Side-chain substitutions in a minibinder against a Phyllobacterium association domain protein

The target was a Phyllobacterium protein containing a protein kinase II-like association domain, represented by the sequence: MTLESDLNFSIADIEQLEDALHRAMLSGDTDALQEYLDDSLISIDPFGRKLNKQENLDFHRACILKLDRFDLLERSVRIMENAAAVSWSGKLSGTYYGESFSEKLAYSRVWSLHDGRWTVILIHATRITM

The starting design was a 91-residue minibinder: MSEEEYEELYESAVRLAKAFDLEILREFERNGLTDPEEILELFSELDEHAREFSAALAAFLDEIESGGDDPESLFDRVEEAFQELVEFLRS

Modelled complex:
Amino acid sequence: MTLESDLNFSIADIEQLEDALHRAMLSGDTDALQEYLDDSLISIDPFGRKLNKQENLDFHRACILKLDRFDLLERSVRIMENAAAVSWSGKLSGTYYGESFSEKLAYSRVWSLHDGRWTVILIHATRITM
Amino acid sequence: MSEEEYEELYESAVRLAKAFDLEILREFERNGLTDPEEILELFSELDEHAREFSAALAAFLDEIESGGDDPESLFDRVEEAFQELVEFLRS
Repeated sequence: MTLESDLNFSIADIEQLEDALHRAMLSGDTDALQEYLDDSLISIDPFGRKLNKQENLDFHRACILKLDRFDLLERSVRIMENAAAVSWSGKLSGTYYGESFSEKLAYSRVWSLHDGRWTVILIHATRITM
Repeated sequence: MSEEEYEELYESAVRLAKAFDLEILREFERNGLTDPEEILELFSELDEHAREFSAALAAFLDEIESGGDDPESLFDRVEEAFQELVEFLRS
């Protein structure tokens, strides 16, 4: 475990990145999403599908996934030397393939700092709604 | 199955979902991986486990929500997917 005092960033910095990512997802700001998602992103969705960066962006661009609400329930951040792992759970609602949904999901994301830029390199999402 | 029994299975599945990701994140920490290429390389060895776990959990939750006949069989698949990850990480 790396102490926060040994780093050029803090847990609060990572929480700000997460908040900005959520705002971009809610607004459908695909230009912002393109900057936050790493070109080599691996994403596992709640259905077990493996998606790359372009596939994730296409869901937002084609209006396949439209998010209306993000309600945070829990969030924790684990700091590494030039990366951070975020675990959170929340309630999401919106439309998916034209169908309304309201689900509890758990997400894990890994942020990486490279060349002065923070990007998401891993996402794993699981459904936890009963 | 009683409402209490459904709720116990559901709570167990949610605990496994949290533990699953924690095992992966702890593996990254144990290896000291901070380079995105190294993190992605390690995860590429795990991604089928993550895919199988997420799919099994979704199927189990669908069974619970519909009041289906055999939620325990689907829960066993969720446990199996979790144990396969643990065994892979120990190998």

All structures were computed, and every change in binding reflects a structure prediction model's assessment of the interface, not a measurement.

The site lay mainly on the target's strands, against which the binder placed its first two helices. It included a hydrophobic patch (target I42, I44, I121 and L122), a more polar stretch (S108, H124, T126 and R127) and the charged residues K50, E74 and R78. Each variant was made from, and compared with, the best design so far, termed the reference.

1. Against the starting design, D21H likely won on binding. The aspartate, in binder helix 1, had hydrogen-bonded to target S108 and H124. Histidine bonded to S108, T126 and the A106 backbone, and its packing extended to A106, Y107 and A125. A ring able both to pack and to hydrogen-bond probably suited this partly polar surface. The variant became the reference.

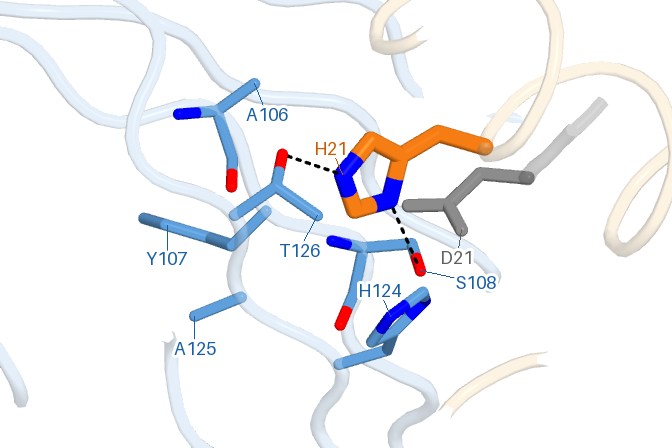
D21H beside target A106, Y107, S108 and H124 to T126, with the old side chain gray, the new one orange and target residues blue. Dashes in these pictures mark polar contacts in a single prediction; the text goes by what most predictions agree on, which may be fewer bonds.

2. With F20Y, the binder was predicted to hold the target less firmly. Both rings packed against target H124 from helix 1, and the added hydroxyl found no target partner. Binder E29 also stopped packing against target R78, although the contacts offered no clear cause for the decline.

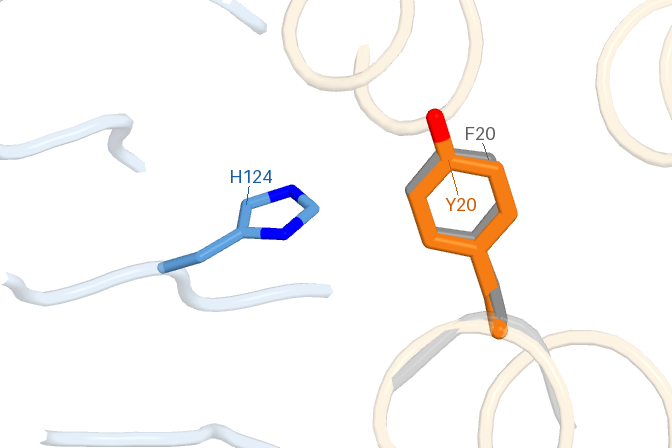
F20Y and target H124.

3. For V14K, the model expected binding to stay about level. Valine in helix 1 had rested on target I128, whereas lysine made no lasting contact, suggesting that this packing contributed little. V14 was retained.

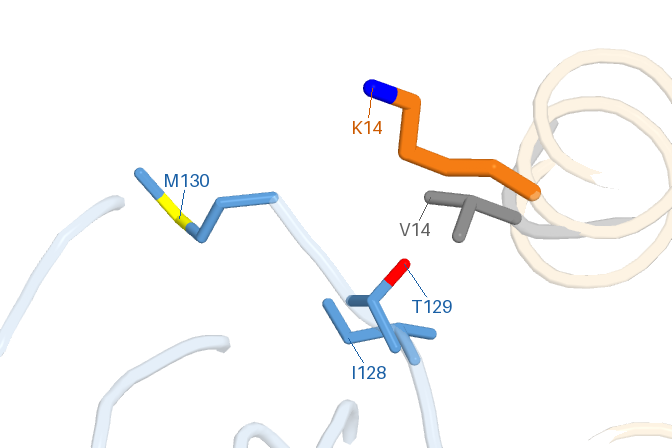
V14K near target I128, T129 and M130.

4. Relative to the reference, L22W likely lost on binding. This helix 1 leucine had only grazed target R78, and tryptophan formed no stable contact. The contacts left the loss unexplained.

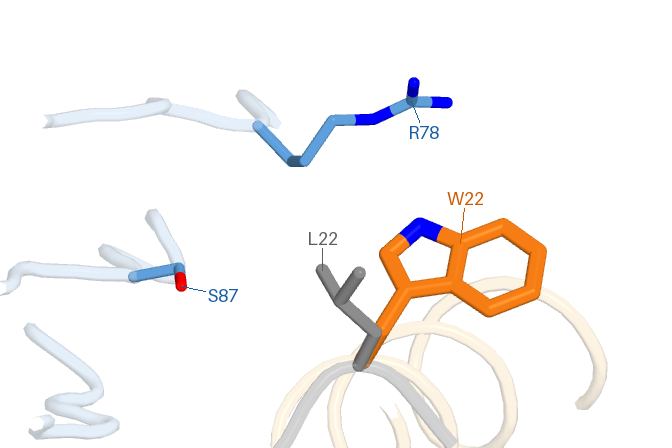
L22W near target R78 and S87.

5. With H21Q, the modelled binder held the target far less firmly. Glutamine still bonded to target S108 and the A106 backbone, and added a bond to the H124 backbone, but gave up the T126 bond and the packing on H124 and A125. Hydrogen-bonding capacity alone apparently could not replace the ring's fit.

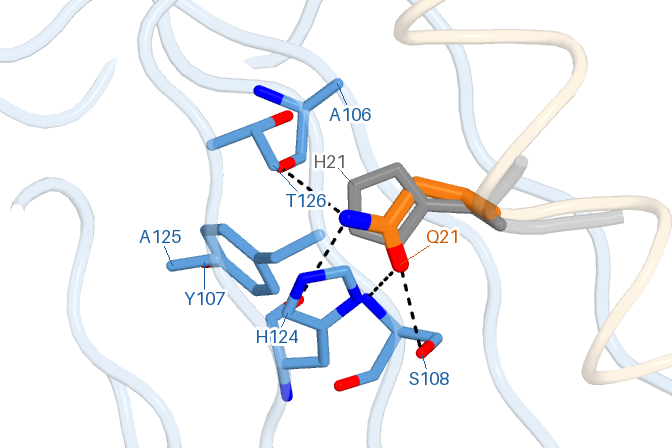
H21Q among target A106, Y107, S108 and H124 to T126.

6. For S54Q, binding was expected to fall sharply. Serine in helix 2 had hydrogen-bonded to target H124 and the A125 backbone. Glutamine kept the latter bond but exchanged H124 for the backbone of D45. Binder A50 also lost its backbone bond to H124, and binder Y10 its packing on I128 and T129, so the longer side chain may have disturbed the seating of both helices.

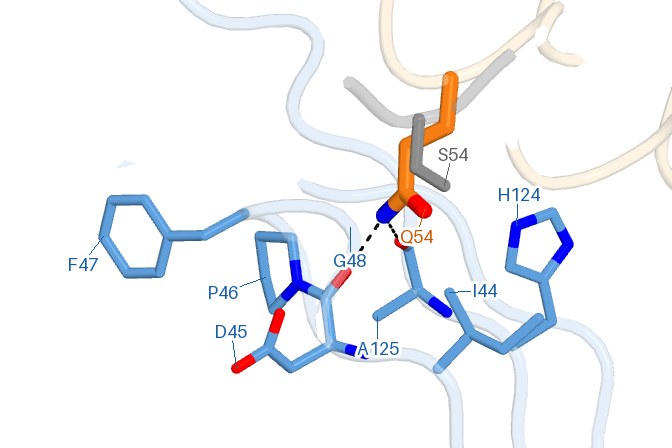
S54Q with target I44 to G48, H124 and A125.

7. Against the reference, R51H likely weakened binding. Arginine in helix 2 had lain against target I44 and G48 and bonded to the G48 backbone. Histidine preserved the bond but packed on K50 instead, while binder E48 gained a salt bridge to that lysine. The short, rigid ring perhaps followed this surface less well than a flexible chain.

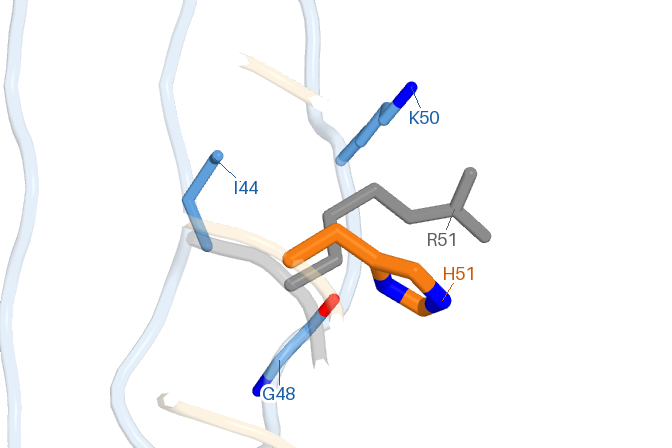
R51H beside target I44, G48 and K50.

8. With L22F, the binder was predicted to hold the target about as firmly as before. Phenylalanine, like leucine, merely brushed target R78. Neither aromatic residue tried here had created a useful contact, and L22 stayed.

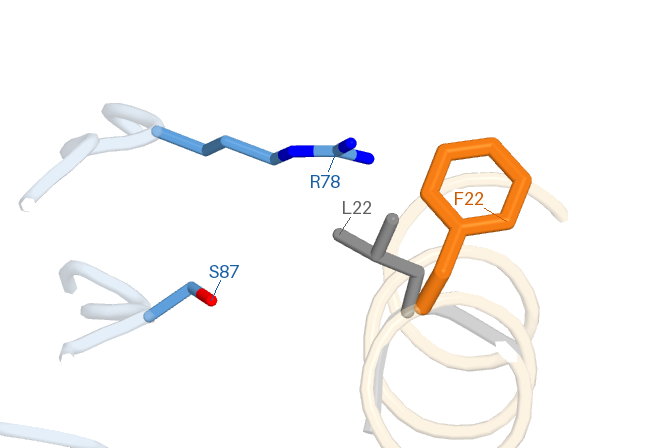
L22F near target R78 and S87.

9. For A58S, the model expected binding to rise. Alanine in helix 2 had scarcely reached target P46 and R127. Serine packed against F47 and hydrogen-bonded to R127, including through a backbone contact. Its hydroxyl plausibly supplied a polar partner with little added bulk. The substitution joined D21H in the reference.

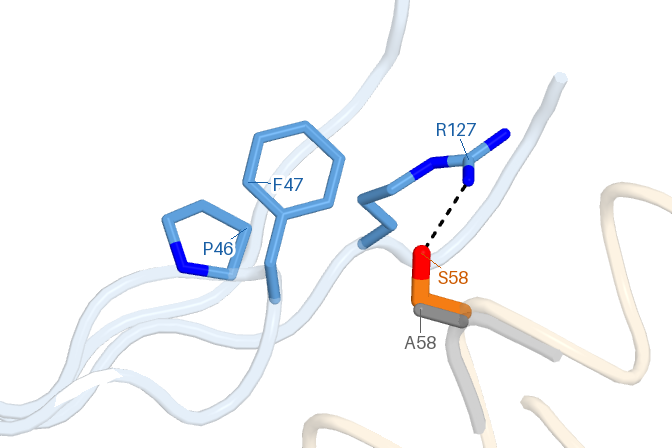
A58S with target P46, F47 and R127.

10. Against the reference, F28H likely lost heavily on binding. Phenylalanine in helix 1 had covered target V110 and L122, but histidine reached only V110, and binder P36 lost contact with target S112. Despite gains at binder H21 and L25, the smaller, more polar ring seemed a poor match for these aliphatic residues.

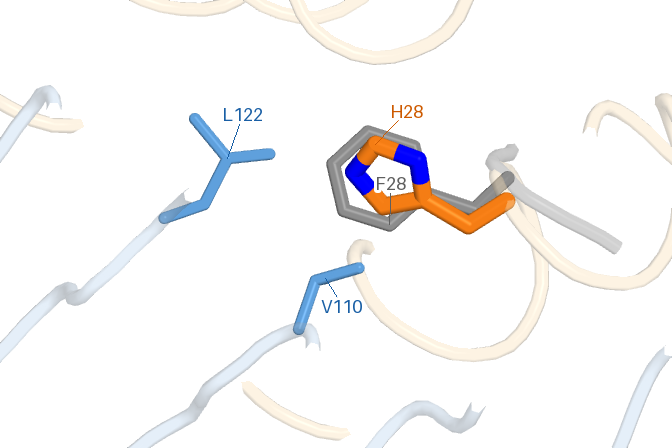
F28H against target V110 and L122.

11. With R26W, the predicted grip on the target weakened. Arginine in helix 1 had made only marginal contact with the like-charged target R78. Tryptophan removed that charge and packed on R78, and binder Y10 and H21 gained contacts too. These apparently favorable changes did not account for the outcome.

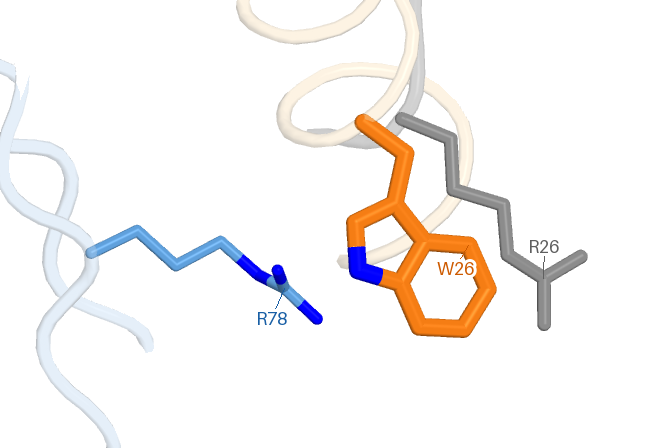
R26W and target R78.

12. For F43I, binding was expected to remain much the same. Both residues packed from helix 2 onto target I42 and L122, with isoleucine touching I121 in place of I44. Neighboring contacts shifted, but the patch appeared to accept either hydrophobic side chain. F43 was kept.

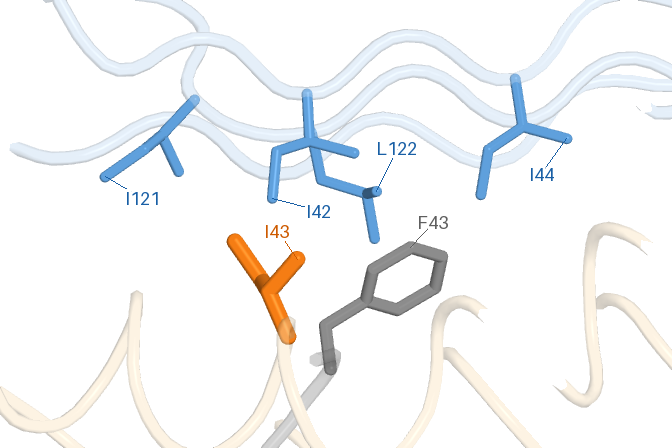
F43I over target I42, I44, I121 and L122.

13. Compared with the reference, H21E likely bound far more weakly. Glutamate bonded to target S108 and H124, much as the original aspartate had, but lacked histidine's packing on A106 and Y107 and its bond to T126. Of the residues tried here, only histidine reached T126, which may partly explain its advantage.

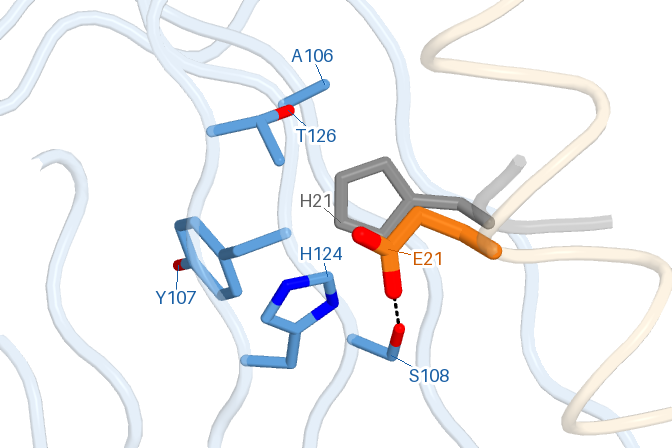
H21E among target A106, Y107, S108, H124 and T126.

14. With L57Q, the binder was predicted to hold the target more firmly. Leucine in helix 2 had packed against target T126, whereas glutamine hydrogen-bonded to the R127 backbone. Binder H21 also regained its bond to the A106 backbone, and binder P36 its packing on I121. An amide probably complemented the strand's available backbone better than a hydrocarbon could. The substitution was carried forward alongside D21H and A58S.

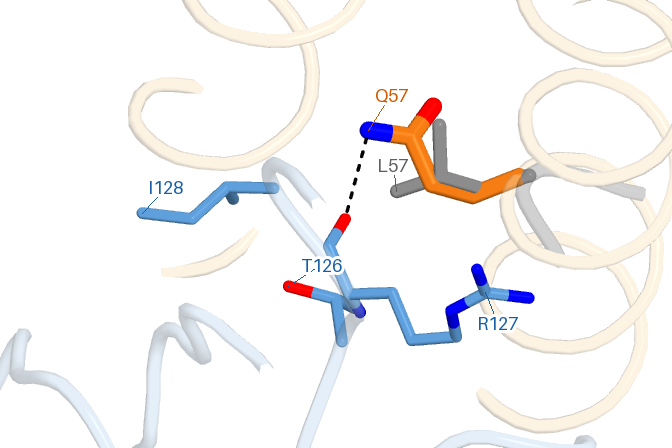
L57Q beside target T126, R127 and I128.

15. For R51F, the model expected a steep fall in binding. Phenylalanine packed on target I44, G48 and K50 but could not make arginine's bond to the G48 backbone. Farther away, binder Y10 lost its bond to T129, and binder P36 its packing on I121. As with histidine, a rigid ring seemed ill-suited to this position.

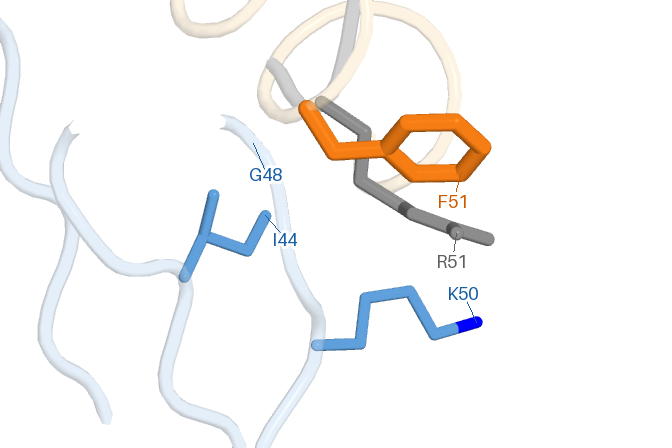
R51F against target I44, G48 and K50.

16. Against the reference, R51Q likely tied on binding. Glutamine, like phenylalanine, packed on target I44, G48 and K50 without bonding to the G48 backbone. Neither that bond nor the positive charge therefore appeared essential, and a flexible, polar chain was the feature shared by the better residues here. R51 remained.

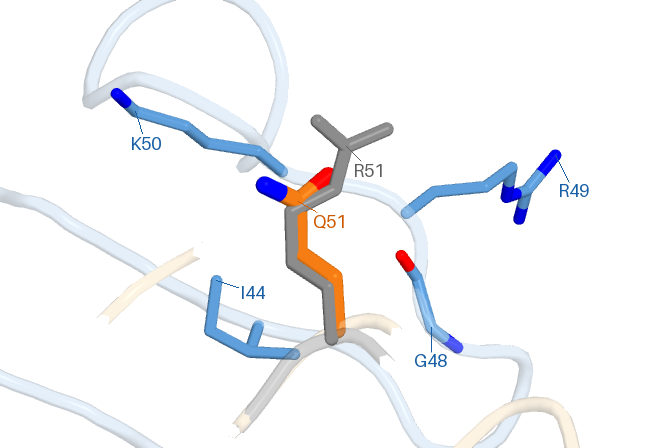
R51Q with target I44, G48, R49 and K50.

The best design combined D21H, L57Q and A58S. It had a confidently modelled interface and was predicted to bind far better than the starting design.

Its sequence was: MSEEEYEELYESAVRLAKAFHLEILREFERNGLTDPEEILELFSELDEHAREFSAAQSAFLDEIESGGDDPESLFDRVEEAFQELVEFLRS

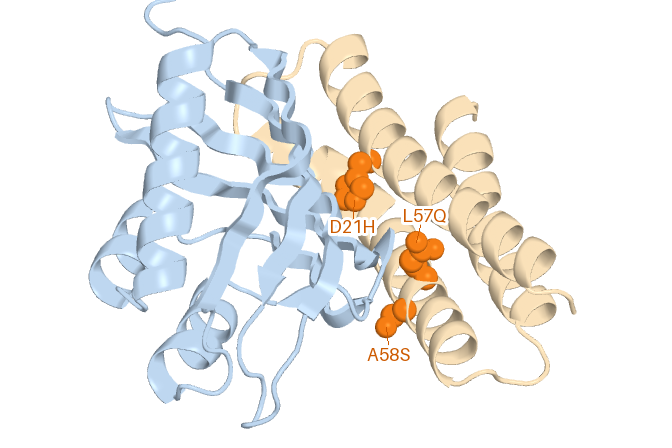
The final complex, with the target pale blue, the binder pale orange and the side chains that differ from the start as orange spheres.

Along the target's polar stretch, the predictions favored closely fitted hydrogen-bonding side chains: histidine at binder position 21 for target A106, S108 and T126; serine at 54 for H124 and A125; and glutamine at 57 and serine at 58 for R127. On the hydrophobic surface, they favored phenylalanine at 28 over target V110 and L122, and accepted phenylalanine or isoleucine at 43. Position 51 did best with flexible, polar arginine or glutamine lying across target I44 and G48. Salt bridges from binder K18, E29, D47, D62 and E65 were present in the final model but went untested.

The predictions argued against acids or glutamine at binder position 21, glutamine's extra length at 54, histidine at 28, rings at 51, tyrosine at 20, and tryptophan at the peripheral positions 22 and 26.